# Single-residue edits to a nanobody against the PCP protein of Streptomyces

The target is PCP, a carrier protein from Streptomyces.

Target sequence: MDTSTSTGDQELRAQVRDAVAQLLGTAPGEIPDDANLILLGLGSLEVMRLSSRWRRGGFPVDFDSLLSDPTVTGFSRALAEAKARSETTGGAA

Starting nanobody sequence: QVQLQESGGGLVQAGGSLRLSCAASERSSSIRAVGWFRQGPGKEREFAAAILLLGGRTYYADSVKGRFTISRDNDKNTVYLQMNSLKPDDTAVYYCAARKSALVPTLYEESRYAYWGQGTQVTVSS

The predicted pose of the binder on its target:
């Protein structure tokens, strides 16, 4: 009902941070939430792989939405929005 | 486990060119960047150039920008350093090094590189 989404948001943010850190080969703590991940070294191929992995996991994000705000915060938001849309669409179908 | 071997060093006149190669003994999914460092006579070793293995973006020290080009042959696990317009100040032992991180702000930090070649001498005569 009217619950904070902060727990789910924290889990998504942690998932994003861990995935990005693994791709960059660095510790999660070295990645600020609002740093531009492309400038930090994340390439477009890595972003495409993340989008594919997340789509298979039930988060129908697309490549362009991730690139529009390529930060831990931006990726987390895109995942949350994609999941919400998927649940609304799946419920209607 | 990953071993790096530089080649292509030698003696060249000022204004000349050389191409260095850095061959890796095996492909490793954990290696995310390769860099070149150099140590001139009486100087500390310094960053020259690096390439991110995924995506191919390149980075250069100001002292070599515009004259040196780093590139990679994906099929051969080999990274090249093309050095043009060489100057006597470019005289150095050149080392290739590989690292497990693509974190760009730290590309110049020697301590972040896990594997190192033995070095190849480049001498530029005036």
């Amino acid at each position: 009902m009217d619950t904070s989404t902060s727990t789910g948001d924290q889990e998504l943010r942690a998932q994003v941070r861990d995935a990005v850190a693994q791709l960059l080969g660095t510790a999660p703590g070295e990645i600020p939430d609002d740093a531009n991940l492309i400038l930090l070294g994340l390439g477009s191929l890595e972003v495409m792989r993340l989008s594919s992995r997340w789509r298979r996991g039930g988060f129908p994000v697309d490549f362009d939405s991730l690139l529009s705000d390529p930060t831990v915060t931006g990726f987390s938001r895109a995942l949350a929005e994609a999941k919400a849309r998927s649940e609304t669409t799946g419920g209607a179908a | 486990q990953v071993q790096l071997q530089e080649s292509g060093g030698g003696l060249v006149q000022a204004g000349g060119s050389l191409r260095l190669s850095c061959a890796a003994s095996e492909r490793s999914s954990s290696i995310r960047a390769v860099g070149w460092f150099r140590q001139g006579p009486g100087k500390e070793r310094e960053f020259a150039a690096a390439i991110l293995l995924l995506g191919g973006r390149t980075y250069y020290a100001d002292s070599v920008k515009g004259r040196f080009t780093i590139s990679r042959d994906n099929d051969k696990n080999t990274v090249y350093l093309q050095m043009n317009s060489l100057k006597p100040d470019d005289t150095a032992v050149y080392y290739c090094a590989a690292r497990k991180s693509a974190l760009v702000p730290t590309l110049y930090e020697e301590s972040r590189y896990a594997y190192w070649g033995q070095g190849t001498q480049v001498t530029v005569s005036s």

Every structure and every binding effect described here was computed, not measured in a laboratory. Residues are numbered sequentially along each chain.

Step 1. For S101N, predicted binding to the target was far lower than for the parent sequence, here the starting nanobody. Ser101 sits in CDR3, where its side chain hydrogen-bonded to the backbone of target Leu24. With Asn101, the model reached no dependable placement of the binder, so no replacement contact can be described. Asparagine is also polar, so the likelier problem is its larger size. The edit was dropped.

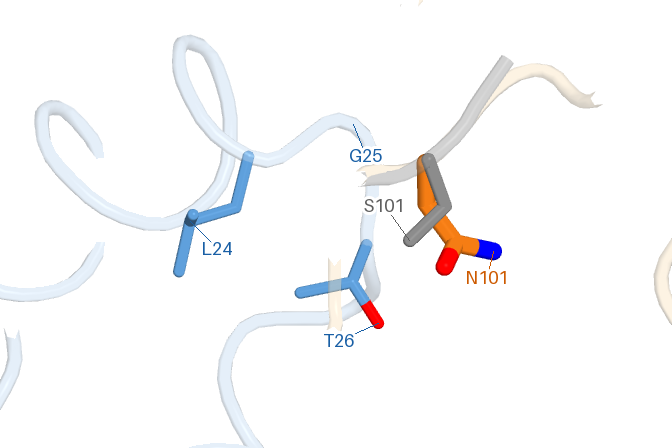
Close-up of S101N, with the old side chain in gray, the new one in orange and target residues Leu24, Gly25 and Thr26 in blue. These views use one predicted model apiece and draw its polar contacts as dashes; some don't hold up in repeat predictions, and the text doesn't count them.

Step 2. Engagement of the target by the R57I variant was predicted to wane sharply. In the parent sequence, the side chain of Arg57, in CDR2, hydrogen-bonded to the backbone of target Ile38, Gly41 and Leu42 and also lay against Gly41. The variant gave no trustworthy pose. Isoleucine has no side-chain group able to hydrogen-bond, which probably accounts for much of the loss. Arg57 was kept.

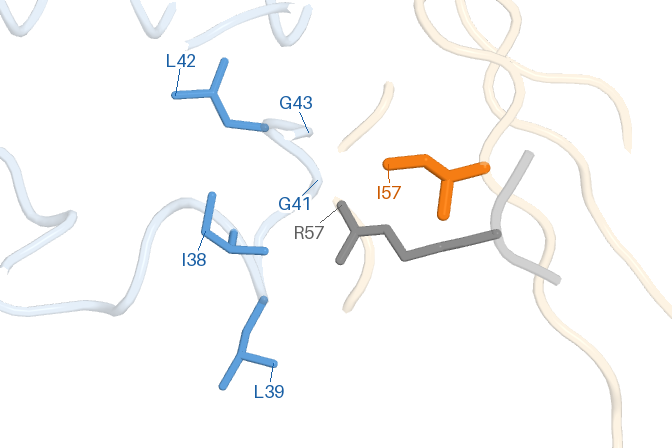
Close-up of R57I, with target residues Ile38, Leu39, Gly41, Leu42 and Gly43 drawn.

Step 3. As a result of S101T, predicted affinity toward the target was lost, to a plain rather than a drastic degree. The side chain of Thr101 still hydrogen-bonded to the backbone of target Leu24, added a similar bond to Gly25 and made contact with Gly25. Elsewhere, the binder's Arg32 in CDR1 no longer packed against target Leu23 and Leu24. Threonine keeps serine's hydroxyl but adds a methyl group, and that extra bulk may have disturbed the neighboring contacts. The parent sequence stayed unchanged.

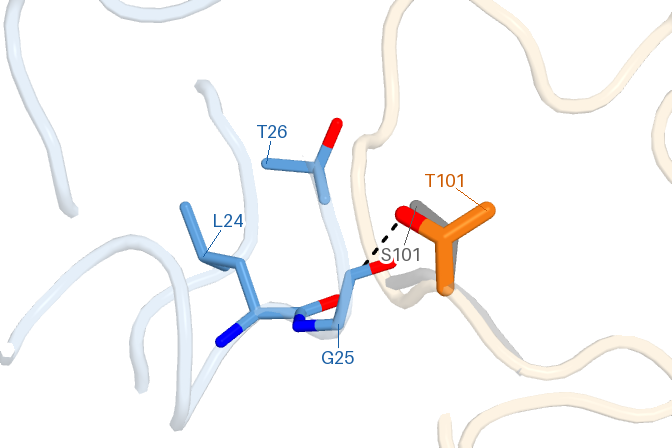
Close-up of S101T, with target residues Leu24, Gly25 and Thr26 drawn.

Step 4. The effect of S101D on predicted binding was strongly detrimental. The CDR3 position again started with a serine side chain hydrogen-bonded to the backbone of target Leu24, and the aspartate variant yielded no pose that the model supported with confidence. Aspartate is both larger than serine and negatively charged, and either property could plausibly be unwelcome here. Ser101 was retained.

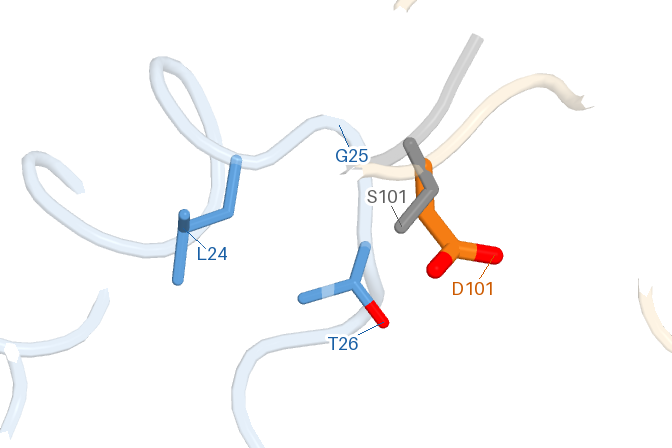
Close-up of S101D, with target residues Leu24, Gly25 and Thr26 drawn.

Step 5. The outcome of L54I for predicted engagement of the target was essentially no change. Leu54, in CDR2, packed against target Glu46, and Ile54 did the same. The binder's Arg32 lost its packing on target Leu23, Leu24 and Gly25, yet the prediction hardly moved, which the contacts do not explain. At position 54 itself, the two side chains are nonpolar isomers of similar size, consistent with a neutral swap. The edit was not carried forward.

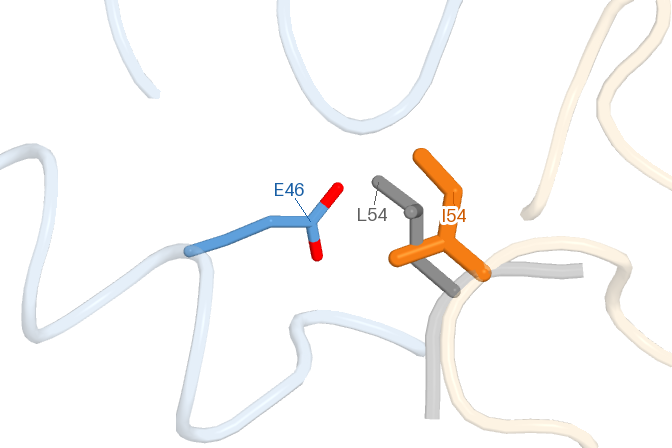
Close-up of L54I, with target residue Glu46 drawn.

Step 6. S101L can be thought of as a severe downgrade to predicted binding. The parent serine's side-chain hydrogen bond to the backbone of target Leu24 had no counterpart in a reliable model of the variant. Leucine is bulkier than serine and cannot hydrogen-bond through its side chain, so it probably forfeits both the small size and the polarity available at this CDR3 position. The parent sequence kept Ser101.

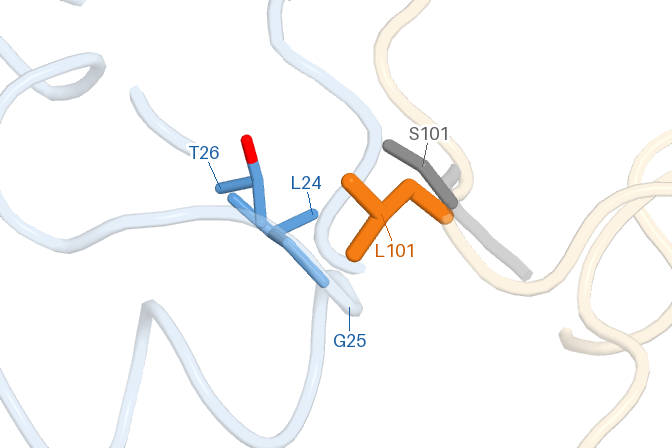
Close-up of S101L, with the variant laid onto the earlier design's pose and target residues Leu24, Gly25 and Thr26 drawn.

Step 7. For P105L, predicted binding to the target was far lower. Pro105, in CDR3, rested against target Leu40, a nonpolar partner. Leucine is nonpolar too, but the variant's position on the target could not be modelled with confidence. Loss of hydrophobic character therefore does not explain the result; loss of proline's rigid ring, which restricts the backbone, is a possible reason. Pro105 stayed in place.

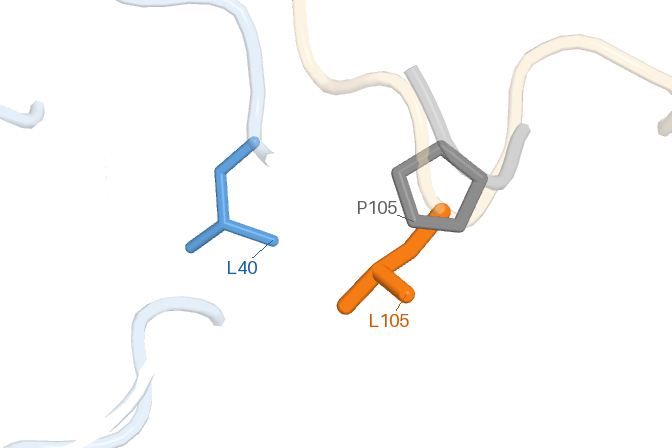
Close-up of P105L, with target residue Leu40 drawn.

Step 8. Engagement of the target by the L52Q variant was predicted to decline heavily. Leu52, in CDR2, packed against target Gly41, and no confident arrangement emerged once it became glutamine. The two side chains are of comparable size, but glutamine's is polar, which may suit this packing contact less well. The parent sequence was left as it was.

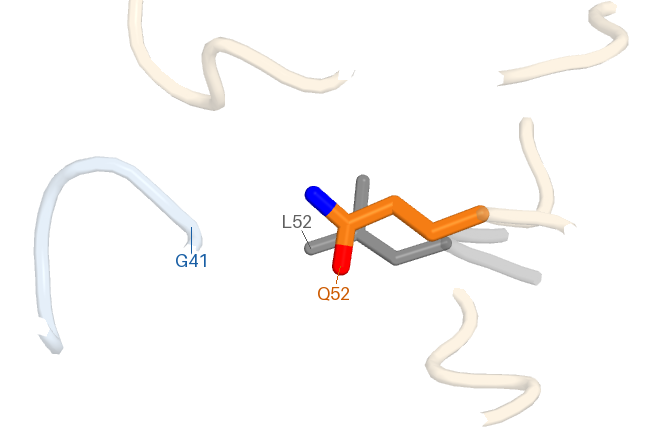
Close-up of L52Q, with target residue Gly41 drawn.

Step 9. As a result of V104L, much of the predicted affinity toward the target was lost. Val104, in CDR3, formed a backbone-to-backbone hydrogen bond with target Leu40 while its side chain packed on the same residue. The model could not place the leucine variant reliably. Since both side chains are nonpolar, leucine's slightly greater size is the simplest candidate for the cause, though the contacts cannot confirm it. Val104 was kept.

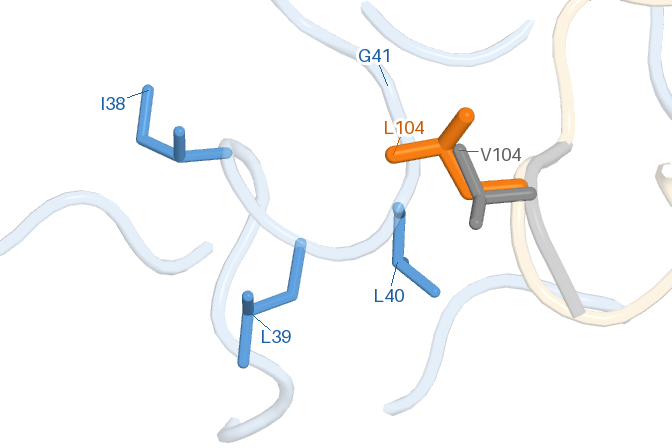
Close-up of V104L, with target residues Ile38, Leu39, Leu40 and Gly41 drawn.

Step 10. The effect of L52Y on predicted binding was markedly detrimental. The leucine in the parent sequence packed against target Gly41 from CDR2. Tyrosine could in principle offer an aromatic surface there, but the model found no pose it could support. Its much larger side chain may simply be too big for the space that leucine occupied. The edit was set aside.

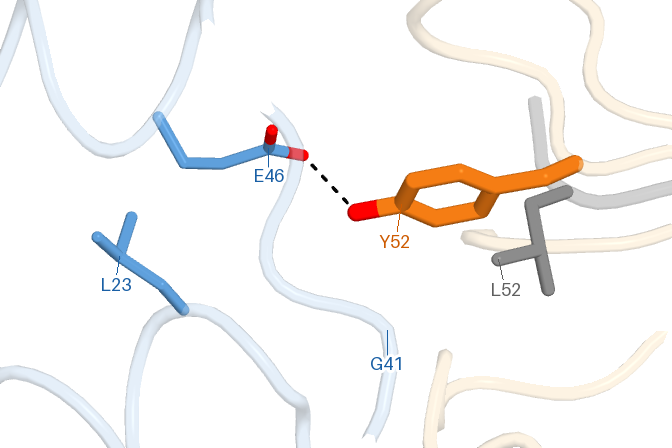
Close-up of L52Y, with target residues Leu23, Gly41 and Glu46 drawn.

Step 11. The outcome of R32H for predicted engagement of the target was a large loss. Arg32, in CDR1, used its side chain to hydrogen-bond to the backbone of target Gln22 and Leu23, and it packed on Leu23, Leu24 and Gly25. No dependable pose was obtained with His32. Histidine can hydrogen-bond, but its side chain is shorter and may not span the same set of contacts. Arg32 remained.

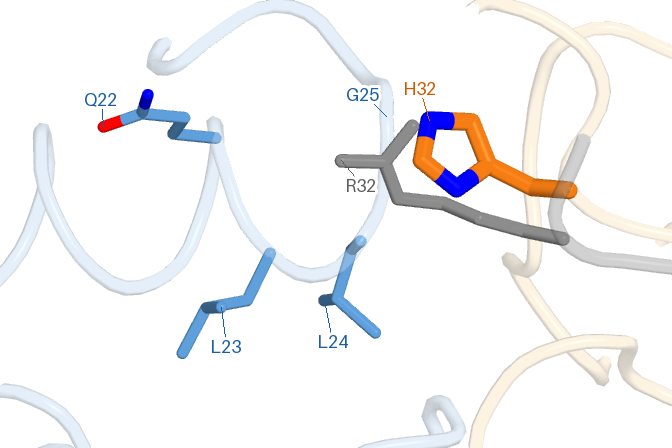
Close-up of R32H, with target residues Gln22, Leu23, Leu24 and Gly25 drawn.

Step 12. R32W can be regarded as a major downgrade to predicted binding. The arginine it replaced combined hydrogen bonds to the backbone of target Gln22 and Leu23 with packing on Leu23, Leu24 and Gly25. The tryptophan variant produced no credible placement. Tryptophan brings a broad aromatic surface but lacks arginine's charge and much of its hydrogen-bonding capacity, a plausible reason for the result. The parent sequence was still the starting nanobody.

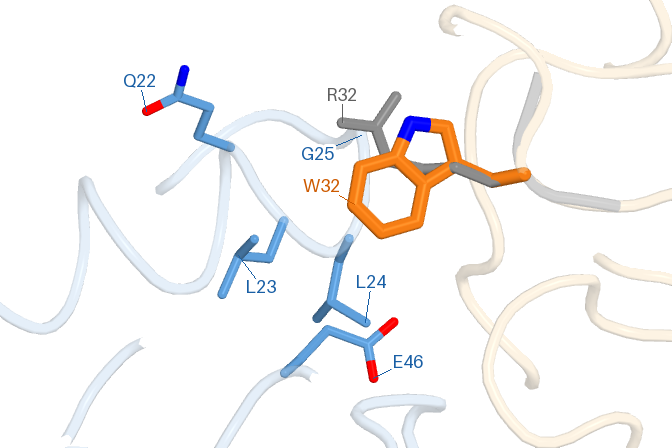
Close-up of R32W, with the variant laid onto the earlier design's pose and target residues Gln22, Leu23, Leu24, Gly25 and Glu46 drawn.

Step 13. For L103F, predicted binding to the target was higher, and the edit was carried forward. Leu103, in CDR3, had packed on target Glu30 and Leu40. Phe103 kept both contacts, reached Thr26 and formed a backbone-to-backbone hydrogen bond with Leu24. The side chain of the binder's Ser101 also gained a hydrogen bond to the backbone of target Gly25 and packed on that residue. Against this, Arg32 lost its hydrogen bonds to Gln22 and Leu23 and its packing on Leu23. Phenylalanine's larger aromatic surface probably helped to outweigh those losses.

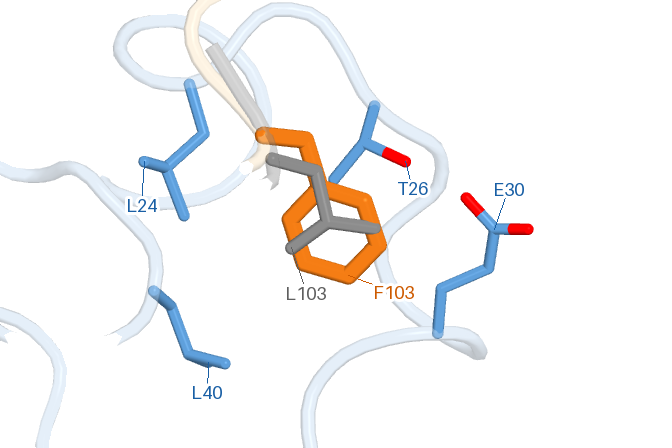
Close-up of L103F, with target residues Leu24, Thr26, Glu30 and Leu40 drawn.

Step 14. Engagement of the target by the P105Y variant, built on the parent sequence with Phe103, was predicted to fall steeply. Pro105 again packed against target Leu40 beforehand, and the tyrosine version had no pose the model trusted. Tyrosine is larger and lacks proline's backbone-restricting ring; either difference might be responsible. Pro105 was retained.

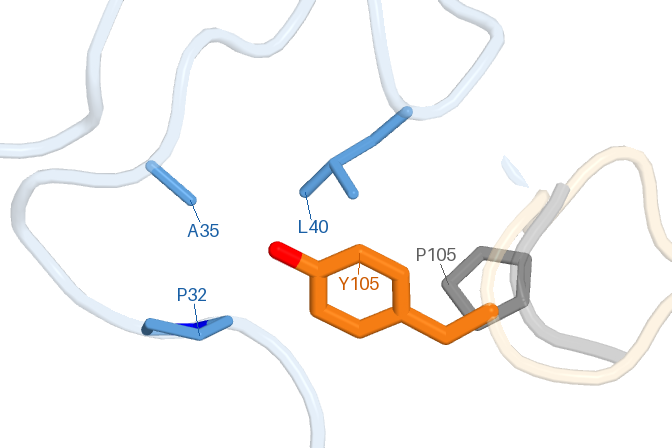
Close-up of P105Y, with target residues Pro32, Ala35 and Leu40 drawn.

Step 15. As a result of L54S, predicted affinity toward the target was gained, and Ser54 joined Phe103 in the parent sequence. The CDR2 leucine had packed on target Glu46; serine's side chain hydrogen-bonded to it instead. Arg32 regained its hydrogen bond to the backbone of target Leu23, while Phe103 lost its backbone hydrogen bond with Leu24. A polar hydroxyl is a more natural partner than a hydrocarbon side chain for a charged glutamate, which may explain the gain.

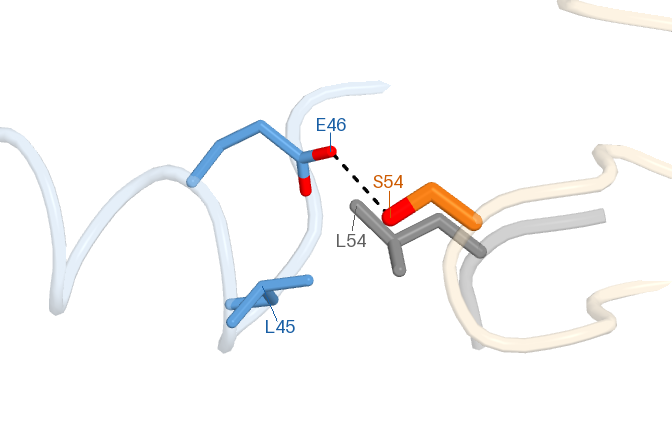
Close-up of L54S, with target residues Leu45 and Glu46 drawn.

Step 16. The effect of K100A on predicted binding was roughly neutral. Lys100, in CDR3, made only marginal contact with target Gly25, and Ala100 touched Leu24 and Gly25 just as lightly. The lysine's long, positively charged side chain therefore seems to have contributed little at this interface. The edit was not adopted, leaving Lys100 alongside Phe103 and Ser54.

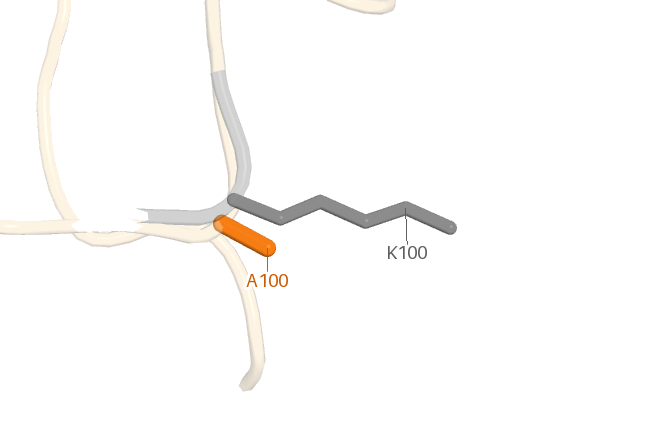
Close-up of K100A, with no target residue close enough to be drawn.

Step 17. The outcome of A102R for predicted engagement of the target was an improvement, and the edit was adopted. Ala102, in CDR3, had made a backbone-to-backbone hydrogen bond with target Leu24. Arg102 preserved it, packed on Leu24 and Glu46, hydrogen-bonded through its side chain to the backbone of Gly41 and formed a salt bridge with Glu46. Phe103 recovered its backbone hydrogen bond with Leu24 and packed there, whereas Ser54 lost its bond to Glu46. The pairing of positive arginine with negative glutamate is a likely contributor.

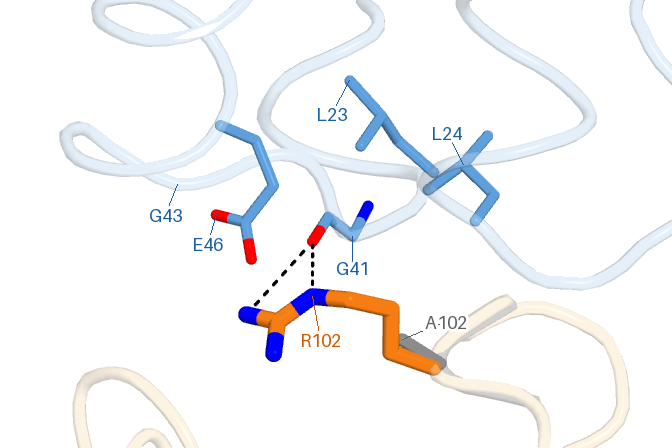
Close-up of A102R, with target residues Leu23, Leu24, Gly41, Gly43 and Glu46 drawn.

The best design overall carried L103F, L54S and A102R, and its predicted binding was far better than that of the starting nanobody.

Final nanobody sequence: QVQLQESGGGLVQAGGSLRLSCAASERSSSIRAVGWFRQGPGKEREFAAAILLSGGRTYYADSVKGRFTISRDNDKNTVYLQMNSLKPDDTAVYYCAARKSRFVPTLYEESRYAYWGQGTQVTVSS

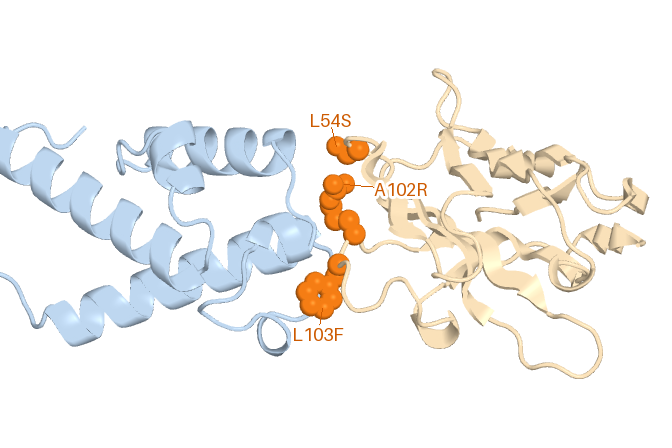
The whole final complex, with the target in pale blue, the binder in pale orange and the side chains that differ from the start shown as orange spheres.

What this target wants from a binder, according to these predictions, is a CDR3 that follows Leu24 through Leu40, supported by polar side chains from CDR1 and CDR2. Position 101 favored a small side chain with a hydroxyl: serine outperformed threonine, and asparagine, aspartate and leucine fared worse still. At position 102, arginine was favored over alanine, with target Glu46 as its charged partner. Position 103 favored a large aromatic side chain, phenylalanine over leucine, near Thr26, Glu30 and Leu40.

Beside Leu40, the predictions favored keeping Val104 and Pro105. Nonpolar character alone was not enough there, since leucine failed to substitute for either. Position 52 favored leucine over both polar glutamine and bulky tyrosine. Arginine was favored at 32 and 57, where its side chain hydrogen-bonds to the target's backbone; the replacements tried were all predicted to be much weaker. Arg112 formed a salt bridge with target Glu30, but its importance was never tested.

Position 54 was more tolerant. Isoleucine matched leucine, and serine was better while position 102 was still alanine. Once Arg102 took over Glu46, Ser54 no longer bonded to it, so its value in the final design is uncertain. Position 100 appeared to matter little. Overall, the predictions favor placing positive or hydrogen-bonding groups near Glu46, and avoiding added bulk at 101 and 52 or any casual replacement of the arginines that reach the target's backbone.